Nanobody substitutions against a DUF4325 domain-containing protein

A surface that mixes greasy side chains, lysines and an exposed strand asks a binder to bury hydrocarbon without stranding charges or backbone polar groups away from water. That was the problem posed by this site on a DUF4325 domain-containing protein from Enterobacterales, and the binder was a 122-residue nanobody. All structures and binding effects here are model predictions, so experiments might show something different.

Target sequence: MSNVNIKLPRGDLASRRLAIPRRYQIEEAINGSNTVFLDLSEVESISESYADELFGVLTVKYGHEAVLQKVKISGAPKSVVKNIAIVIQRRKNEMLKKSVSVGSSFSYLATC

Starting nanobody: QVQLVESGGGSVQPGESLRLSCQASGRSFSDLSMAWYRQAPGKQRELVARILPIGLQYYGDSAWGRFTISRDNTRNTVYLQMTSLNVEDTAVYYCNGIDGRDFGDENARHYWGRGTQVTVSS

Computed backbone of the complex, before any changes:
Amino acid sequence: MSNVNIKLPRGDLASRRLAIPRRYQIEEAINGSNTVFLDLSEVESISESYADELFGVLTVKYGHEAVLQKVKISGAPKSVVKNIAIVIQRRKNEMLKKSVSVGSSFSYLATC
Amino acid sequence: QVQLVESGGGSVQPGESLRLSCQASGRSFSDLSMAWYRQAPGKQRELVARILPIGLQYYGDSAWGRFTISRDNTRNTVYLQMTSLNVEDTAVYYCNGIDGRDFGDENARHYWGRGTQVTVSS
Repeated sequence: MSNVNIKLPRGDLASRRLAIPRRYQIEEAINGSNTVFLDLSEVESISESYADELFGVLTVKYGHEAVLQKVKISGAPKSVVKNIAIVIQRRKNEMLKKSVSVGSSFSYLATC
Repeated sequence: QVQLVESGGGSVQPGESLRLSCQASGRSFSDLSMAWYRQAPGKQRELVARILPIGLQYYGDSAWGRFTISRDNTRNTVYLQMTSLNVEDTAVYYCNGIDGRDFGDENARHYWGRGTQVTVSS
């Protein structure tokens, strides 16, 4: 069990496409049972689309509890932290809505 | 309208652990962004850790890897678990709260506790 440090790029993080490689880095660390420390000290802003790809998709894949337990951040401006929190909250709410619906029916996800 | 009361401070030896607690009263605790700050003699107050209403954890450089912030919304309490303490951690530790809707707003109102002393000495 170890800590994995990942530094996000300098400046304005806007493109969802550019977030994908970073999300894979985080996933690999989580799957290796590591705590991930994200250094956002050079980040000036983050778009909702970049934040959703990086944190929102993880929330859908692993659940909000696992993401919040294993991924910790530092160095970010308050506006960046706020945008990250918004996307995590949104995805958490979507999953809670789905779990209420699924409580009365099968899961059909086995074929993928 | 929010009152914050810290507890759990005290004197310990280097390498030991200590857990701070902060009890909130007043407005809905679950909507607050909660934090721990500290101020050592002759230094500026610095952020130790913050936990947002959703549970996202944010750490300052001094706490990185050694301290863990957590919250219990049913008990209106935020905690700071400190491990591997050293002399440089000696400070007054302050509980802080901000309405989560105002987080990131430069004019947001901060609520502060009176602080609890942590002393690390051999």

Numbering runs sequentially along each chain, with no antibody scheme. At the start, the nanobody's CDR2 lay against the target's strand around I73 and the neighbouring helices, framework W64 covered target F37, I73 and S74, and CDR3 reached target K78 and V81. Every substitution is in the nanobody, and each candidate was compared with the template, meaning the best design up to that point.

1. L56->F/F103->W/G104->D/H110->G. In CDR2, L56 sat against target L68, I73, I84 and A85. In CDR3, F103 rested on target K78 and V81, G104 grazed K78, and H110 had no steady partner. Predicted affinity decreased. F56 traded target A85 for V81 and I88, W103 shifted to V81 and K82, D104 formed a salt bridge with K82, and G110 made no lasting contact. However, nanobody Q57 lost its backbone hydrogen bond to target I73. The larger rings may have pushed CDR2 out of place, though no single substitution can be blamed.

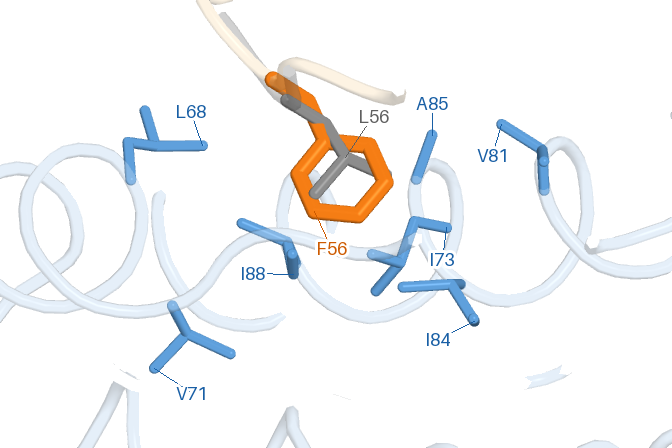
L56->F near target L68, I73, V81, I84, A85 and I88, with the old side chain gray, the new one orange and target residues blue. Dashes in these pictures mark polar contacts in a single prediction; only those that persist from model to model count as bonds in the text.

2. Y59->K. This CDR2 tyrosine lay against target K72 and made a backbone hydrogen bond with I73. The modelled interface deteriorated. K59 kept the backbone bond but left K72 for target F37. Placing a positive charge beside a target lysine was the likely cost.

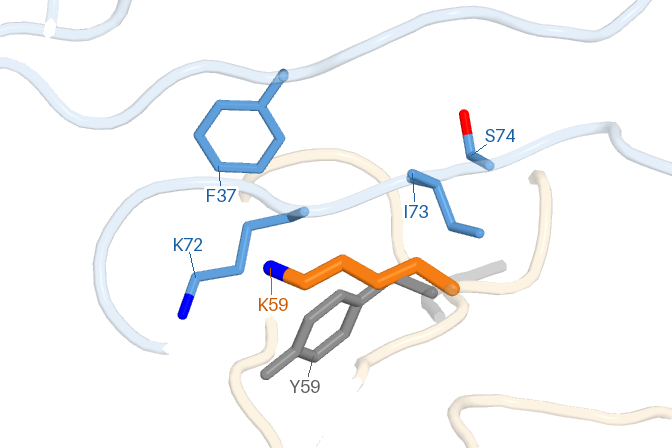
Y59->K beside target F37, K72, I73 and S74.

3. Q57->E. The CDR2 glutamine held target I73 through a backbone hydrogen bond alone. Predicted affinity increased, and this candidate became the template. E57 retained that bond, settled against target K72 and formed a salt bridge with it, while nanobody W64 picked up target L38. Glutamate is nearly the same shape as glutamine, so the gain probably came from adding a complementary charge without disturbing the strand pairing.

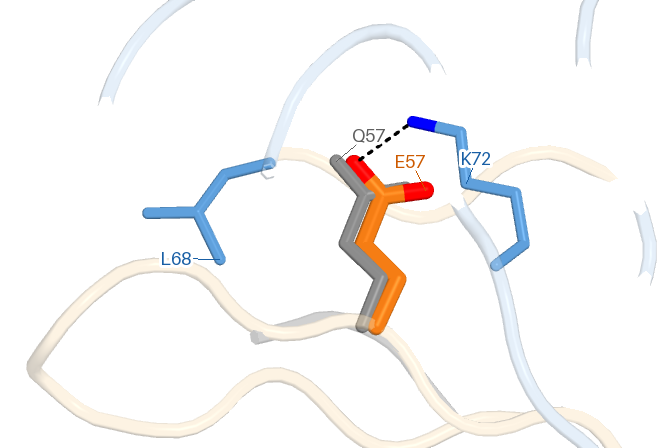
Q57->E with target L68 and K72.

4. Y59->M/G104->S. Y59 had its ring on target K72 and its backbone bonded to I73, while G104 only brushed K78. The modelled interface was about as good as before, so the template stayed. M59 kept just the backbone bond, S104 leaned on target K78, and nanobody W64 lost target L38 and I73. Unless the serine masked a loss, the tyrosine ring was dispensable, which suggests that charge was the trouble with K59.

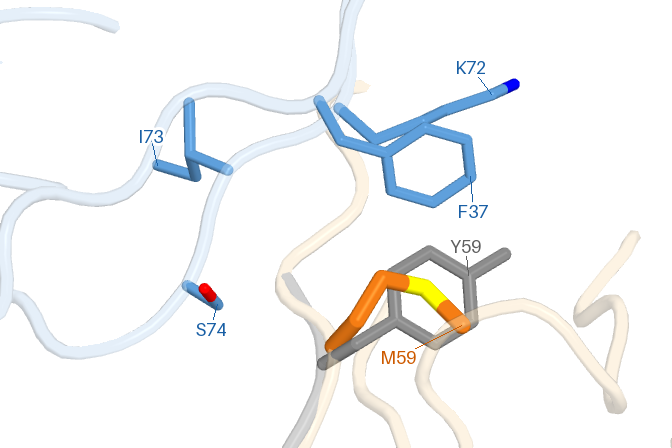
Y59->M near target F37, K72, I73 and S74.

5. L52->I/G55->E/E57->V/F103->M. In CDR2, L52 touched target V81, G55 was just within reach of L68, and E57 bridged to K72. F103 lay on target K78 and V81. Predicted affinity decreased sharply, and the candidate was dropped. The complex could not be placed reliably, so there were no new contacts to read. Losing the salt bridge and putting a charge near target L68 were both plausible causes.

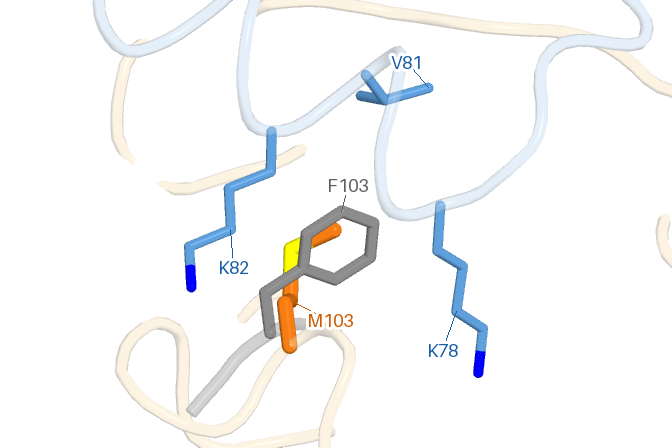
F103->M with target K78, V81 and K82.

6. G55->T/L56->M/Y59->F/F103->L. G55 skirted target L68, L56 occupied the patch around L68 and I73, Y59 lay on K72, and F103 met K78 and V81. The modelled interface deteriorated severely, leaving no dependable binding geometry. As in candidate 5, both G55 and F103 had been replaced. The CDR2 turn may need glycine's backbone freedom, or the ring may matter, but these combinations could not separate the two ideas.

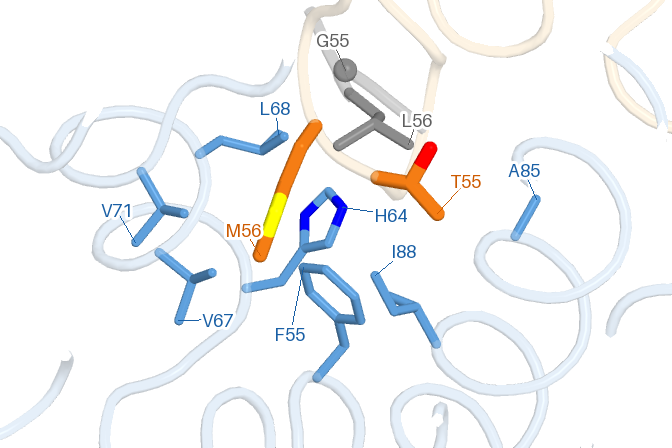
L56->M and G55->T near target H64, V67, L68, V71, A85 and I88.

7. F29->V. This CDR1 phenylalanine had no persistent contact with the target. Predicted affinity was essentially unchanged, and the substitution was not kept. V29 also stayed clear, and the only addition was a contact between nanobody Y58 and target A76. The position was probably too far from the interface to matter.

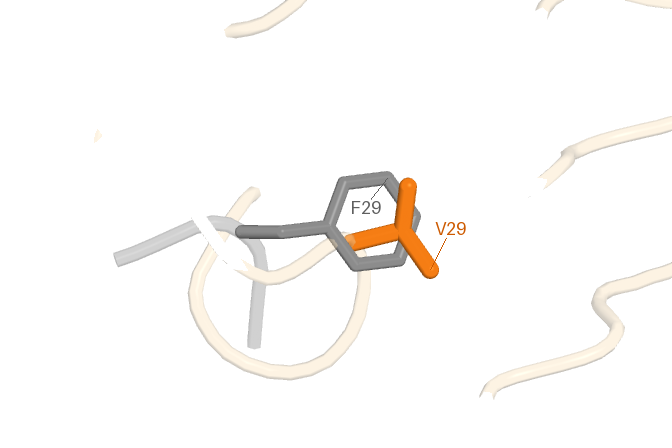
F29->V, with no target residue close enough to be drawn.

8. Y58->F/G104->D. In the template, Y58 of CDR2 covered target I73, S74, G75 and V81 and hydrogen-bonded to the backbone of A76, while G104 grazed K78. The modelled interface held roughly level, and the template remained. F58 gave up the hydrogen bond but kept the packing and extended it to A76. D104 touched target K78 and bridged to K82, while nanobody L52 lost V81. Either the hydroxyl and the new bridge both mattered little, or their effects cancelled.

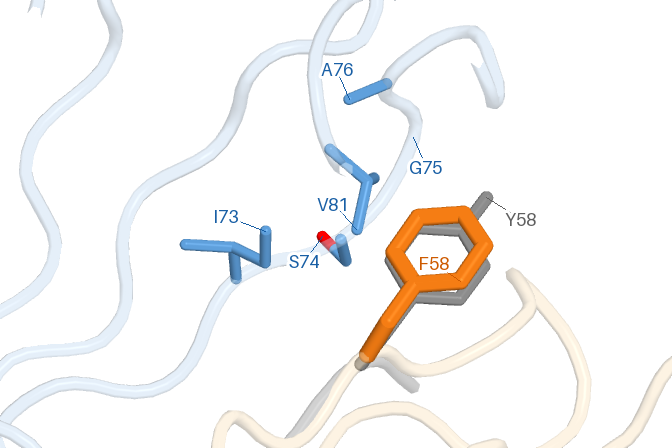
Y58->F against target I73, S74, G75, A76 and V81.

9. Y58->L/R109->P. Y58 again started out spread over target I73 to G75 and V81, bonded to A76, whereas R109 in CDR3 had no steady partner. The modelled interface improved, and both substitutions were carried forward. L58 touched only target I73 and V81, and P109 made no lasting contact. Elsewhere, nanobody L52, L56 and W64 lost their packing on target V81, A85 and L38, respectively, so the contacts do not explain the gain. Leucine may have fitted better, or proline may have stiffened CDR3 while removing a positive charge from a binder facing several lysines.

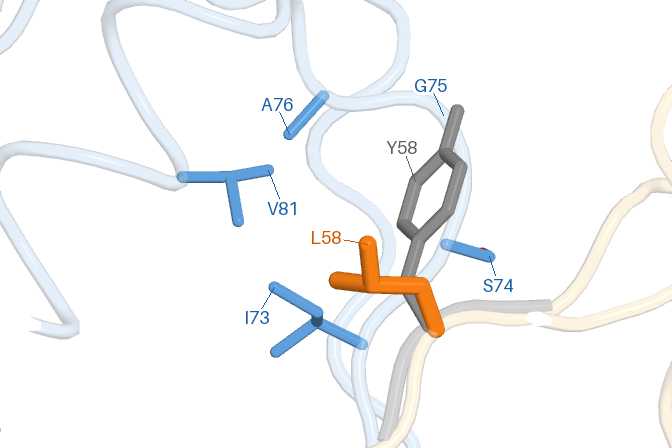
Y58->L with target I73, S74, G75, A76 and V81.

10. L52->M/L56->I/E57->Q/F103->E. By now L52 only grazed target V81 and A85, L56 sat on L68 and I73, E57 paired with K72, and F103 lay on K78 and V81. Predicted affinity decreased steeply, and the template stood. M52 reached target V81, and I56 left I73 to sit among L68, I84, A85 and I88. Q57 kept its backbone bond and added a hydrogen bond to the backbone of L68, but the salt bridge was gone, and E103 hardly reached K82. Reversing the gain of candidate 3 probably contributed, as may the loss of the ring at 103.

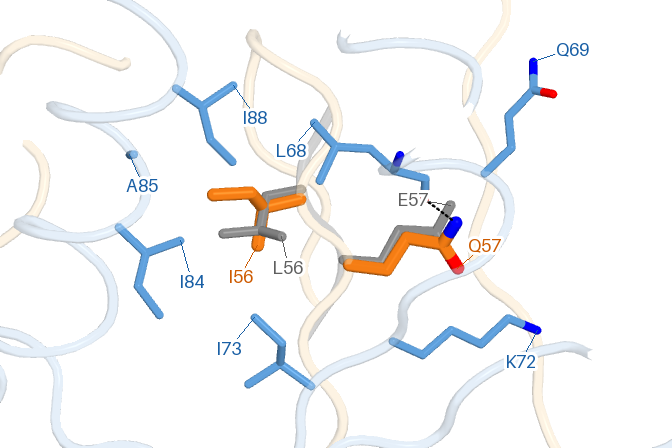
L56->I and E57->Q among target L68, Q69, K72, I73, I84, A85 and I88.

11. E106->D. This CDR3 glutamate had no regular partner on the target. There was no appreciable change in predicted affinity, so the template was retained. D106 did form a salt bridge with target K78. An exposed ion pair on a flexible loop may barely repay the cost of shedding water and restricting motion.

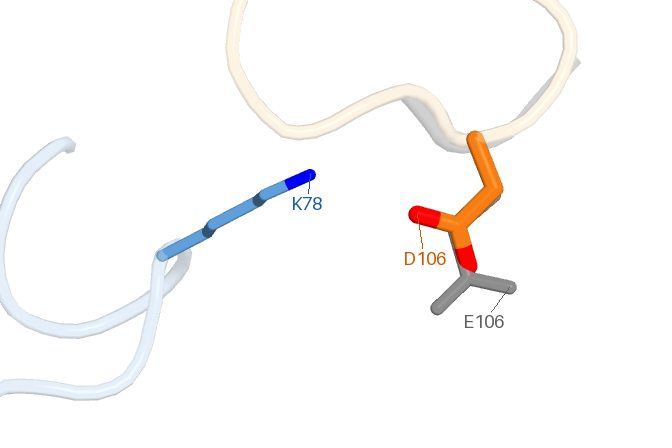
E106->D next to target K78.

12. L52->R/L56->M. L52 lay at the fringe of target V81 and A85, and L56 was seated on L68 and I73. The modelled interface deteriorated drastically, with no trustworthy arrangement of the two chains. Arginine would bring a bulky positive group to a greasy patch near target K82, a likely penalty. M56 had also appeared in candidate 6, however, and could share the responsibility.

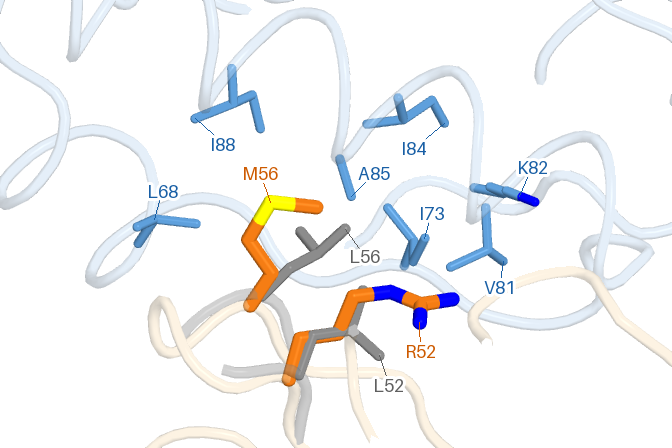
L56->M and L52->R, laid onto the template's pose, near target L68, I73, V81, K82, I84, A85 and I88.

13. E57->K. The glutamate made both the salt bridge to target K72 and a backbone bond to I73. This charge reversal decreased predicted affinity by a large margin and was discarded. K57 kept only the backbone bond. With glutamate ahead of glutamine and lysine far behind glutamate, the simplest reading is that this position responded to the charge of target K72.

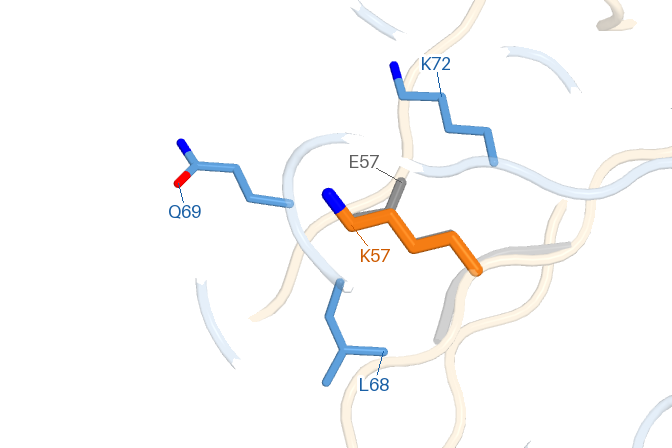
E57->K near target L68, Q69 and K72.

14. P53->V/D99->P/G104->F/E106->D. P53 in CDR2 and D99 and E106 in CDR3 had no steady target contacts, and G104 only skimmed K78. Predicted affinity increased, and all four entered the template. V53 reached target T111 and C112, F104 nestled among V81, K82, L109 and C112, and D106 bridged to K78, while P99 stayed out of contact. Nanobody F103 gave up target V81 but gained a backbone hydrogen bond to K78, and W64 regained L38. Since D106 alone had made little difference, the new hydrophobic packing toward the target's C-terminus is the likelier explanation, although proline could also have helped shape the loop.

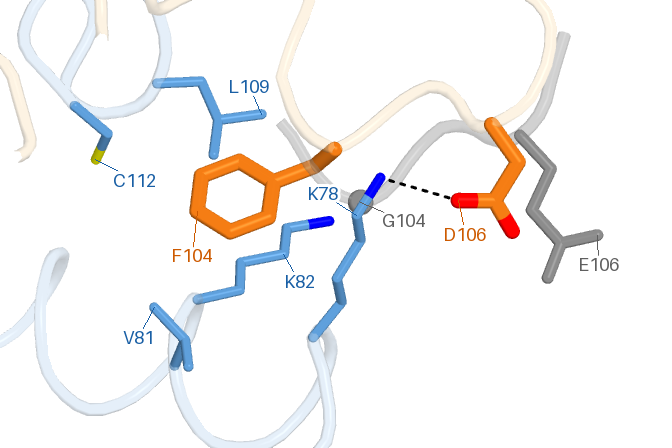
G104->F and E106->D with target K78, V81, K82, L109 and C112.

15. R101->E. This CDR3 arginine made only glancing contact with target L109 and A110. The modelled interface neither improved nor deteriorated noticeably, and R101 stayed. E101 brushed the same two residues. Neither is charged, which probably explains why a reversal mattered so much less here than at position 57.

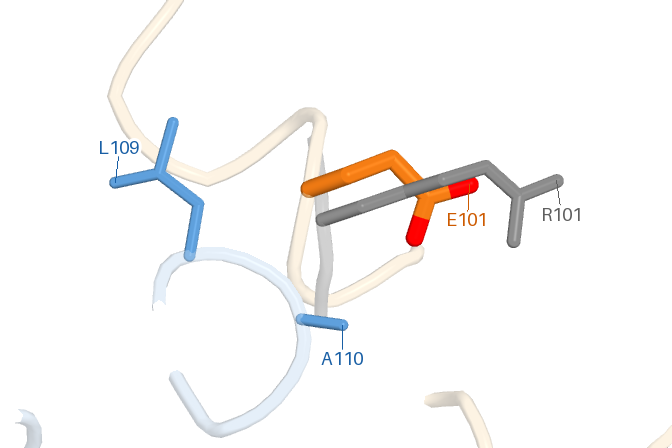
R101->E beside target L109 and A110.

16. I54->Q/L56->W. I54 in CDR2 rested on target A85 and I88, and L56 on L68 and I73. Predicted affinity decreased greatly, and no convincing complex emerged. Glutamine would put a polar amide on a nonpolar helix face, and tryptophan may have been too large for the leucine's space. Either could have been enough.

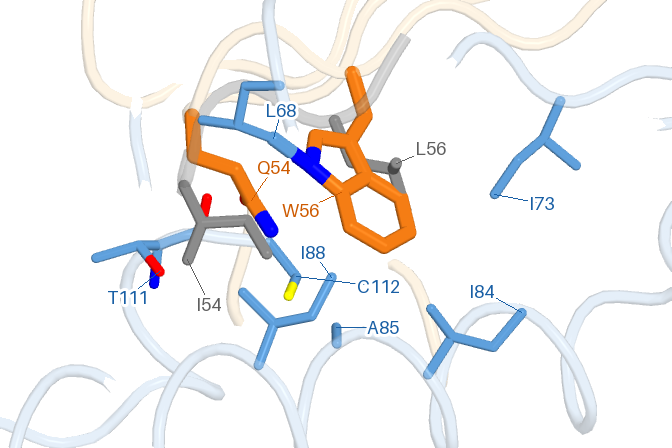
L56->W and I54->Q near target L68, I73, I84, A85, I88, T111 and C112.

The best design overall was candidate 14, carrying P53->V/Q57->E/Y58->L/D99->P/G104->F/E106->D/R109->P. Its modelled interface was confidently placed and greatly improved over the start.

Final nanobody: QVQLVESGGGSVQPGESLRLSCQASGRSFSDLSMAWYRQAPGKQRELVARILVIGLELYGDSAWGRFTISRDNTRNTVYLQMTSLNVEDTAVYYCNGIPGRDFFDDNAPHYWGRGTQVTVSS

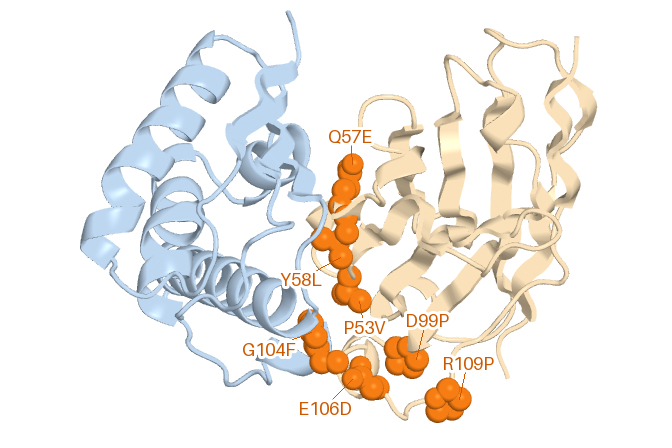
The whole final complex, with the target pale blue, the nanobody pale orange and side chains that differ from the start as orange spheres.

Against this target, the predictions favor a CDR2 that pairs with the backbone of target I73 through nanobody positions 57 and 59, with glutamate at 57 to meet target K72. That is the best-supported side-chain preference, since it was tested alone. Around it, they favor moderately sized aliphatic residues: nanobody I54 on target A85 and I88, L56 on L68 and I73, and L58 on I73 and V81. Framework W64, which was never varied, covers the neighbouring strands. On the other flank, they favor nanobody F103 against target K78, with V53 and F104 extending hydrophobic contact toward L109, T111 and C112, although those two were only tested within a larger set.

The clearest thing to avoid is lysine at nanobody 57 or 59, near target K72. Every candidate that replaced nanobody L52, I54, G55, L56 or F103 also lost predicted affinity, but always with several substitutions at once, so those positions call for caution without being proven essential. Extra salt bridges from CDR3 to target K78 or K82 showed no clear predicted benefit of their own.